Side-chain swaps in a minibinder against a Fulvivirga MarR family protein

The target was a MarR family transcriptional regulator from Fulvivirga, possibly a single domain of it.

Target sequence: MEDVDALIEDVYVFKLVRAAQAFKQYAHEVMIGQGIDLTSDQWIVLKKVSENPGINQRELASGIFKDPASVTRILDGLVKKELVEKRQGKDRRIYNIHLAFKGKKLVEKTLSLAVIIRKKGLEGLTREDQRAFKKALDTVFNNFRG

Starting binder sequence: DEDDMLEYAASLWERFLDVLDEAEERIEEEEESEETKRLLRLLDDARSSAASKFERLIQLRLDDIDASDEEVQEAFEEFMRAVRSTLAALQ

The predicted pose of the binder on its target:
Amino acid sequence: MEDVDALIEDVYVFKLVRAAQAFKQYAHEVMIGQGIDLTSDQWIVLKKVSENPGINQRELASGIFKDPASVTRILDGLVKKELVEKRQGKDRRIYNIHLAFKGKKLVEKTLSLAVIIRKKGLEGLTREDQRAFKKALDTVFNNFRG
Amino acid sequence: DEDDMLEYAASLWERFLDVLDEAEERIEEEEESEETKRLLRLLDDARSSAASKFERLIQLRLDDIDASDEEVQEAFEEFMRAVRSTLAALQ
């Protein structure tokens, strides 16, 4: 018998989705306040490429857990902004992604914003809370990923 | 306070980037030479090195919850040394 008074906002999966959406909105507003024309998804992709120079599109999609079509759209936007470069590898169907010089400088500029955003999300959490939270997030992700 | 350390580093990073951008602009206004090319390369290397150290500090403080106070302090000092050495070289 389910709790007939349970609201969707009390469901843990909804809480997870809503927290992620709040992060994306906050991150975008912080970037706009600094004059940085990036969506949160673009920022995450730039950061992933910065950490993994030469990552291909498939590896990138897997690493950020997004479908390939979404990654292609994000990458095309970043290429148009001259923040990344696609380089064709030995297999002509595979592109390796590198930061352009402008992208490198932009990632470096956003490091202080990463501090602001990540600390905001951790407000009110003790170190023990943070440890449990990180472990729970990894566990839930792995349970759904299979 | 641990939050004070990271906030200080973030504020310093923003100021450091402003100083480097200003230095780069001054060098770019000069007649291009092997010396100006060398100076721009040194500033870019210094920026990248300090960025890596700041990122490590961020990771140890915010992502690696089991990092010791000593590891966090060492990462902070490495970041500070990179920034200070670059600023001293610009004088």

All structures and effects on binding were predicted computationally, and none was measured.

Step 1 applied p.Trp13Gln/p.Arg47Met/p.Asp63Val to the starting design, which served as the first reference, and predicted affinity fell sharply. In binder helix 1, Trp13 had lain against target Glu108 and Leu111 and hydrogen-bonded to the Glu108 backbone, whereas glutamine only grazed Glu108. In helix 2, Met47 removed a like-charge pairing with target Lys105 but made little contact, and Val63 gave up a salt bridge to target Arg118 and a backbone hydrogen bond to Lys134. With losses at all three sites, no single swap could be blamed.

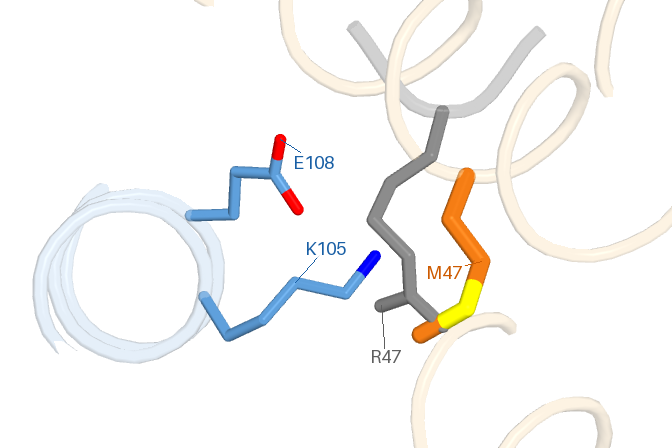
The p.Arg47Met swap beside target Lys105 and Glu108, with the old side chain in gray, the new one in orange and target residues in blue. In every panel, a dashed line is a polar contact in that particular model; some don't hold up in repeat predictions, and the text doesn't count them.

In step 2, p.Leu62Tyr raised predicted binding. Leu62, near the end of binder helix 2, had rested against target Arg118 and Lys119. Tyrosine kept these contacts and also reached target Val115 and Leu122, while binder Ile58 gained contact with target Arg118. The larger ring probably covered more of a patch formed by nonpolar residues and the aliphatic stems of basic ones. This variant became the reference.

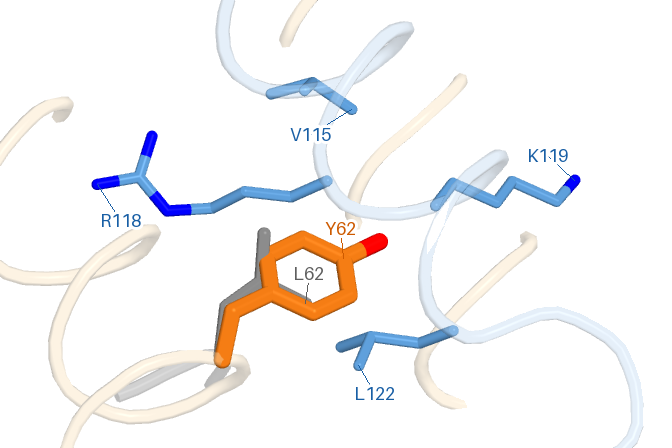
The p.Leu62Tyr swap with target Val115, Arg118, Lys119 and Leu122.

Step 3, p.Glu7Gln/p.Leu17Ala/p.Leu60Asn, left predicted affinity diminished versus the reference. In binder helix 1, Gln7 made a hydrogen bond to target Lys119 where glutamate had formed a salt bridge, and Ala17 lost the leucine's contact with target Lys109. Position 60 in helix 2 only skimmed target Arg127 with either residue. The helix 1 swaps were therefore the likelier causes, although neither was tested alone.

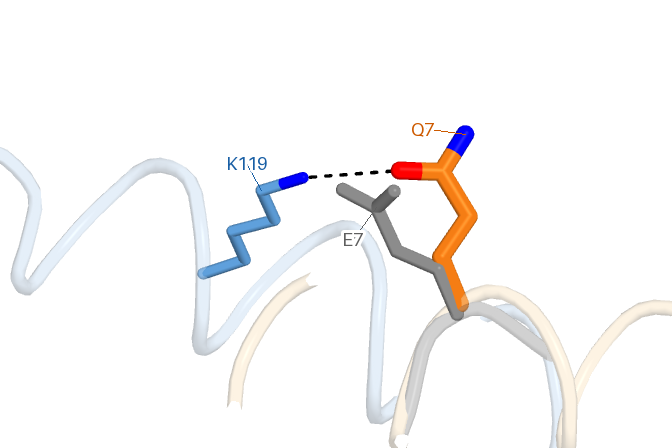
The p.Glu7Gln swap with target Lys119.

For the p.Asp44Asn variant of step 4, predicted affinity stayed about level with the reference, and the swap was not kept. This helix 2 position of the binder traded a salt bridge with target Lys104 for a hydrogen bond to the same lysine. A neutral amide apparently served about as well as a carboxylate of similar size.

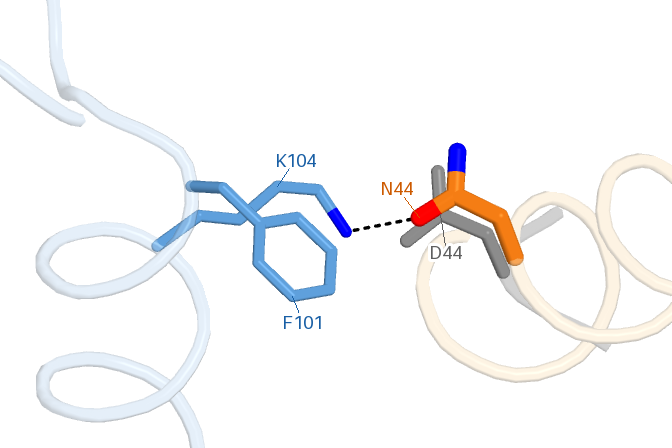
The p.Asp44Asn swap with target Phe101 and Lys104.

In step 5, p.Asp3Glu kept modelled binding roughly steady. Near the start of binder helix 1, both acids lay against target Lys119. The extra methylene preserved the charge and found no new partner, and the reference was unchanged.

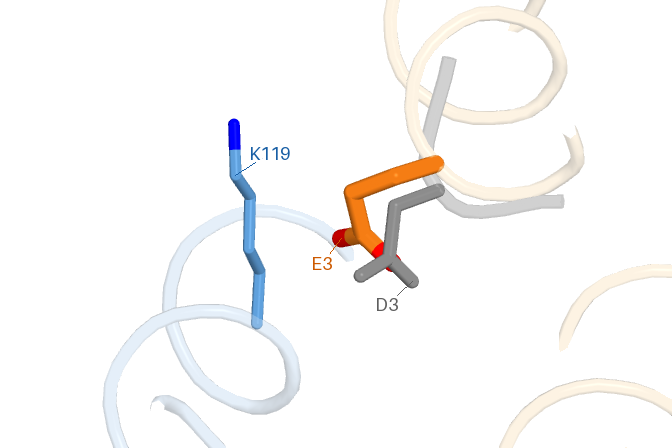
The p.Asp3Glu swap with target Lys119.

After p.Ala51His in step 6, computed affinity was lower than that of the reference. Ala51 in binder helix 2 had sat against target Glu108, whereas histidine met target Leu111 instead. Nearby, binder Ser48 lost its hydrogen bond to target Lys104, and binder Leu17 shifted from target Lys109 to Glu108. The ring may have been too bulky for this close approach, and new contacts with target Lys134 and Lys135 did not compensate.

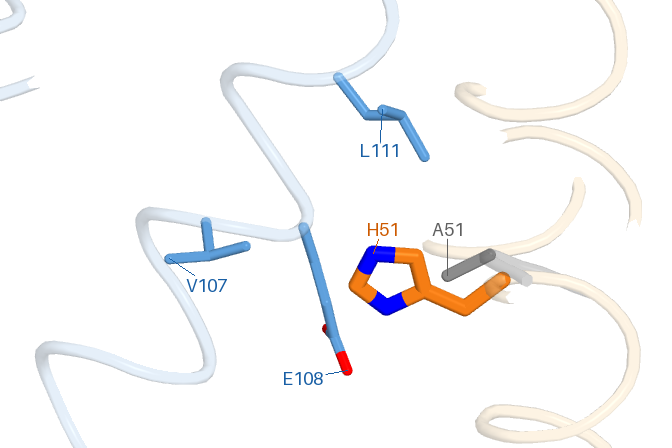
The p.Ala51His swap with target Val107, Glu108 and Leu111.

For the p.Glu14Leu/p.Asp44Glu/p.Phe54Thr variant of step 7, predicted affinity fell far below the reference. Leu14 in binder helix 1 still touched target Ser112 but could not hydrogen-bond to it as glutamate had. Binder Glu44 lost the salt bridge to target Lys104 despite keeping its charge. In helix 2, Phe54 had spanned target Leu111, Ser112 and Val115, while threonine reached only Leu111. Reduced nonpolar coverage plausibly contributed, but its share could not be separated from the polar losses.

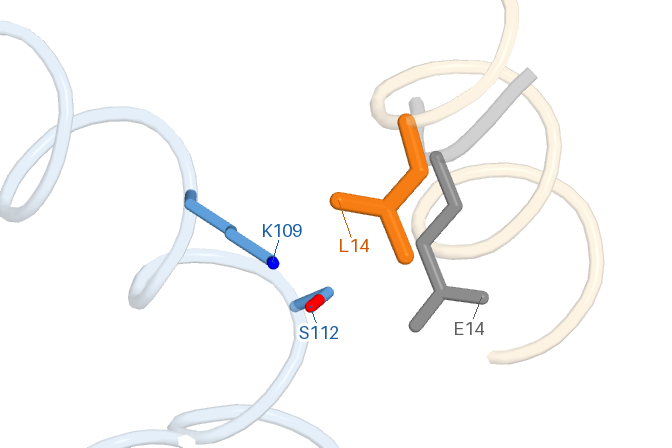
The p.Glu14Leu swap with target Lys109 and Ser112.

In step 8, p.Glu2Gln held predicted binding about steady and was not carried forward. Neither residue, at the tip of binder helix 1, made a lasting contact with the target, which probably explained why the charge mattered little.

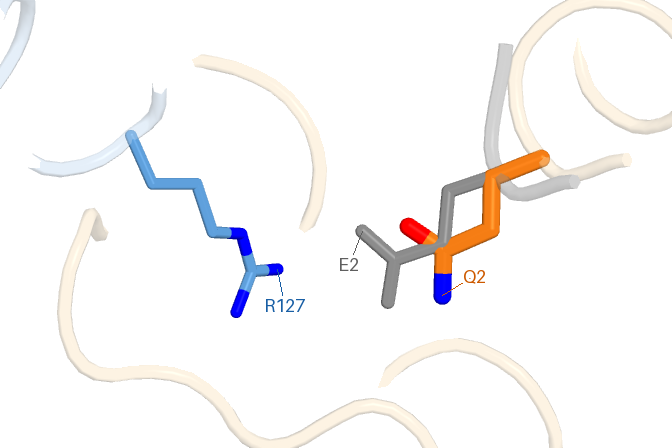
The p.Glu2Gln swap with target Arg127.

Step 9, p.Ile58Phe, left modelled affinity diminished versus the reference. Ile58 in binder helix 2 had nestled among target Leu111, Val115 and Arg118. Phenylalanine retained these neighbours and added target Ala114, while binder Leu17 lost touch with target Lys109. The contacts did not clearly explain the decline, though the rigid ring may have fitted less well than the branched chain.

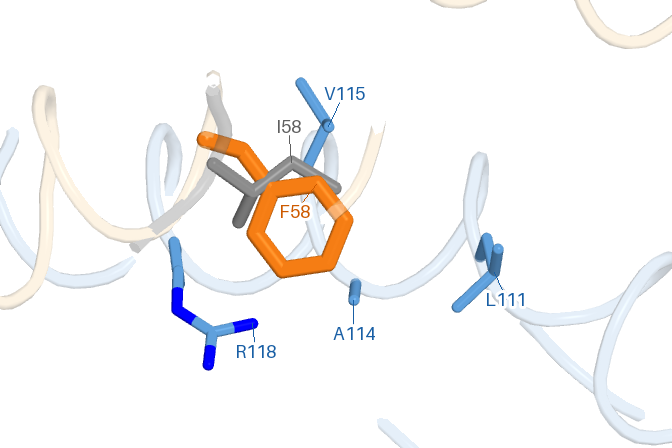
The p.Ile58Phe swap with target Leu111, Ala114, Val115 and Arg118.

For the p.Leu6Trp/p.Trp13Arg/p.Ser48Glu variant of step 10, computed affinity fell steeply relative to the reference. Binder Trp6 lost the leucine's contact with target Val115, and Ala10, a turn further along helix 1, parted from target Ser112 and Val115. Binder Arg13 kept the hydrogen bond to the target Glu108 backbone and the contact with Leu111, but no longer lay against Glu108. In helix 2, Glu48 turned a hydrogen bond with target Lys104 into a salt bridge. Poorer seating of helix 1 seemed to outweigh any benefit from that pairing.

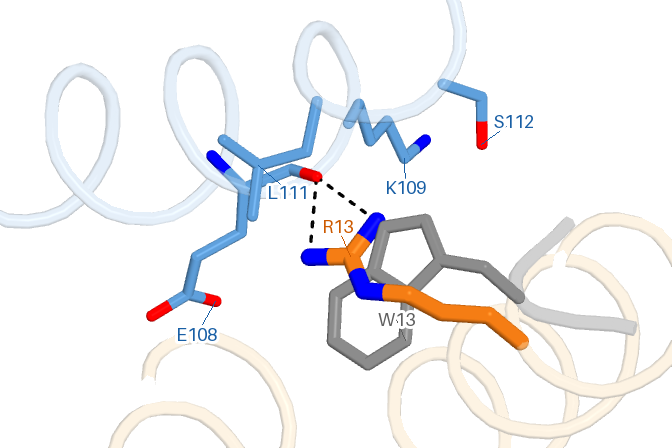
The p.Trp13Arg swap with target Glu108, Lys109, Leu111 and Ser112.

In step 11, p.Trp13Lys/p.Glu14Gln/p.Ile65Glu greatly lowered predicted binding. Binder Lys13 preserved the hydrogen bond to the target Glu108 backbone but lost the indole's close fit against Glu108 and Leu111. Binder Gln14 engaged target Ser112 as before, and Glu65, in the loop after helix 2, added a salt bridge to target Lys134. The missing ring was the likeliest cause, since every variant lacking binder Trp13 fared far worse, although each also carried other swaps.

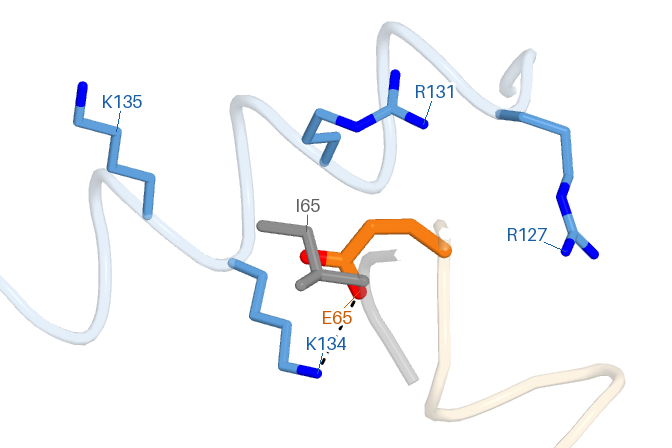
The p.Ile65Glu swap with target Arg127, Arg131, Lys134 and Lys135.

With p.Leu6Met/p.Arg47Ser/p.Ile65Pro in step 12, predicted affinity improved over the reference. Binder Met6 touched target Val115 as leucine had. Binder Arg47 had formed a salt bridge with target Glu108 but sat close to the positive Lys105; serine removed that pairing of like charges and hydrogen-bonded to target Lys104 and Glu108. In the binder loop, Pro65 kept the isoleucine's contact and backbone hydrogen bond with target Arg131, reached Arg127 and Gln130, and added a backbone hydrogen bond to Arg127. Reduced repulsion and a stiffer loop were both plausible explanations, but neither was isolated. The three swaps joined Tyr62 in the new reference.

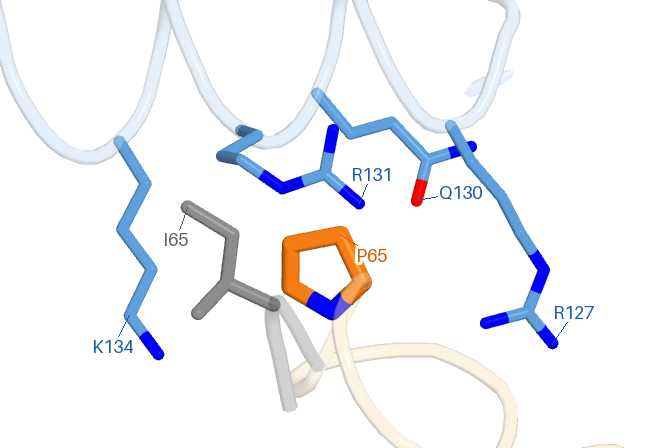
The p.Ile65Pro swap, with the old binder laid onto the new pose, beside target Arg127, Gln130, Arg131 and Lys134.

For the p.Asp44Asn/p.Ala50Leu/p.Asp64Asn variant of step 13, modelled affinity stayed about level, and the reference stood. Binder Asn44 again replaced the salt bridge to target Lys104 with a hydrogen bond. Position 50 in helix 2 had no stable target contact before or after, and loop position 64 lost only a glancing one with target Arg127, so both appeared peripheral.

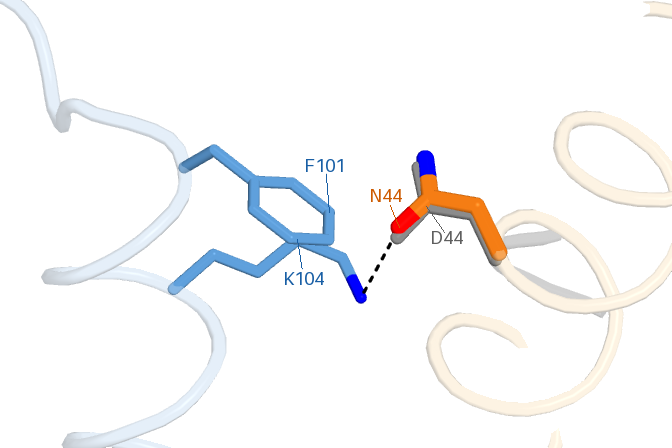
The p.Asp44Asn swap beside target Phe101 and Lys104.

In step 14, p.Glu2Asp kept computed binding essentially steady and was not adopted. In this reference, binder Glu2 formed a salt bridge with target Arg127, which the shorter aspartate did not maintain. That pairing, close to the binder terminus, probably contributed little.

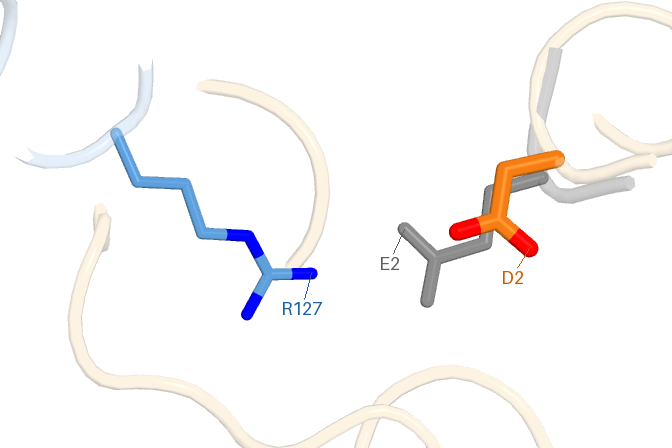
The p.Glu2Asp swap with target Arg127.

Step 15 applied p.Asp44Asn alone, and the predicted affinity of the reference was broadly retained. Binder Asn44 still lay against target Lys104, with a hydrogen bond in place of the salt bridge. This agreed with steps 4 and 13 in suggesting that the charge was dispensable. The reference kept Asp44.

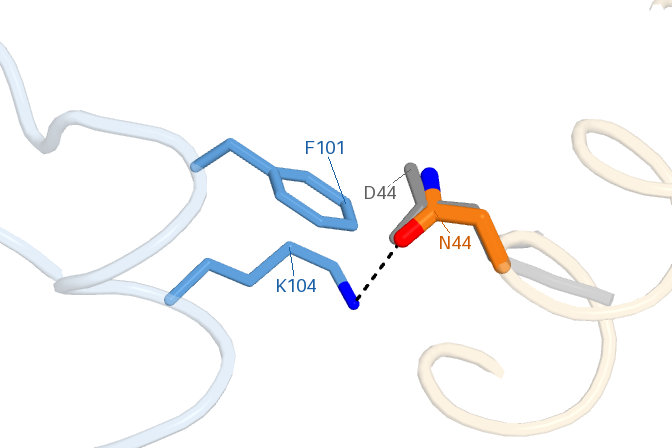
The p.Asp44Asn swap shown with target Phe101 and Lys104.

For the p.Ser47His variant of step 16, predicted affinity fell relative to the reference. Histidine in binder helix 2 leaned on target Glu108 but lost the serine's hydrogen bonds to target Lys104 and Glu108. This single swap suggested that a small hydroxyl suited the space between these charged residues better than a ring did.

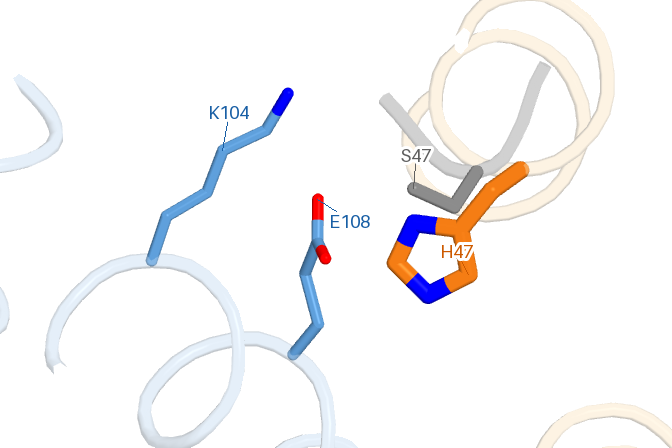
The p.Ser47His swap with target Lys104 and Glu108.

In step 17, p.Asp3His/p.Asp44Glu/p.Phe54Ile lowered modelled binding. Binder His3 made fuller contact with target Lys119 than aspartate had. Binder Glu44 kept the salt bridge to target Lys104 but no longer rested against it, and binder Ser47 lost its hydrogen bond to that lysine. Binder Ile54 only brushed target Leu111, where phenylalanine had covered Leu111 and Val115. As in step 7, loss of the ring was a plausible cause, but both variants also carried Glu44.

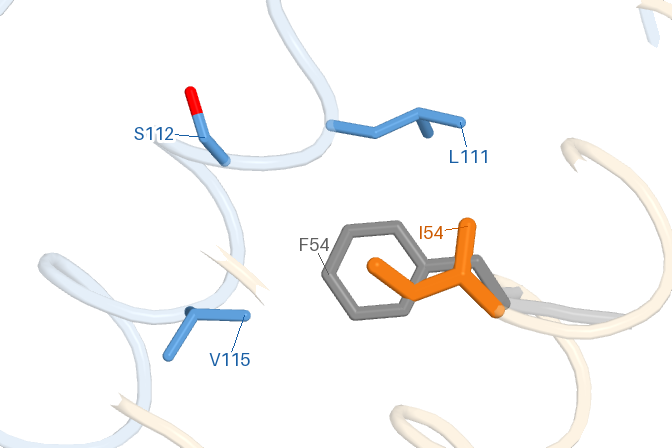
The p.Phe54Ile swap with target Leu111, Ser112 and Val115.

The best design overall was the reference from step 12, which carried p.Leu6Met/p.Arg47Ser/p.Leu62Tyr/p.Ile65Pro relative to the start. It was predicted to bind far better than the starting design, and its interface was modelled with confidence.

Final binder sequence: DEDDMMEYAASLWERFLDVLDEAEERIEEEEESEETKRLLRLLDDASSSAASKFERLIQLRYDDPDASDEEVQEAFEEFMRAVRSTLAALQ

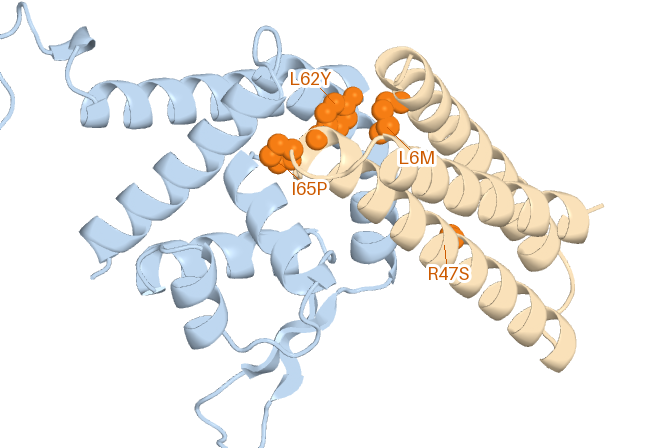
The whole final complex, with the target in pale blue, the binder in pale orange and the side chains that differ from the start as orange spheres.

Taken together, the predictions favored a binder that covered the target stretch from Glu108 through Leu111 and Val115 to Leu122 with well-fitted, largely nonpolar side chains. On the binder, this meant aromatic rings at Trp13, Phe54 and Tyr62, a branched chain at Ile58 and a small residue at Ala51, with Met6 and Ala10 alongside. Single swaps supported the choices at positions 51, 58 and 62, whereas the evidence for 13 and 54 came from combined swaps. Around this core, the predictions favored serine at binder position 47 and accepted aspartate or asparagine at 44, both facing target Lys104. The best design also placed Glu7, Asp63 and Asp66 opposite target Lys119, Arg118 and Arg131, Glu14 against target Ser112, and Pro65 against target Arg127, Gln130 and Arg131.

The predictions disfavored histidine at binder positions 47 and 51, phenylalanine at 58, and every combination that removed Trp13 or Phe54. Added salt bridges did not rescue variants that lacked Trp13, and conservative swaps at binder positions 2 and 3 offered no expected gain.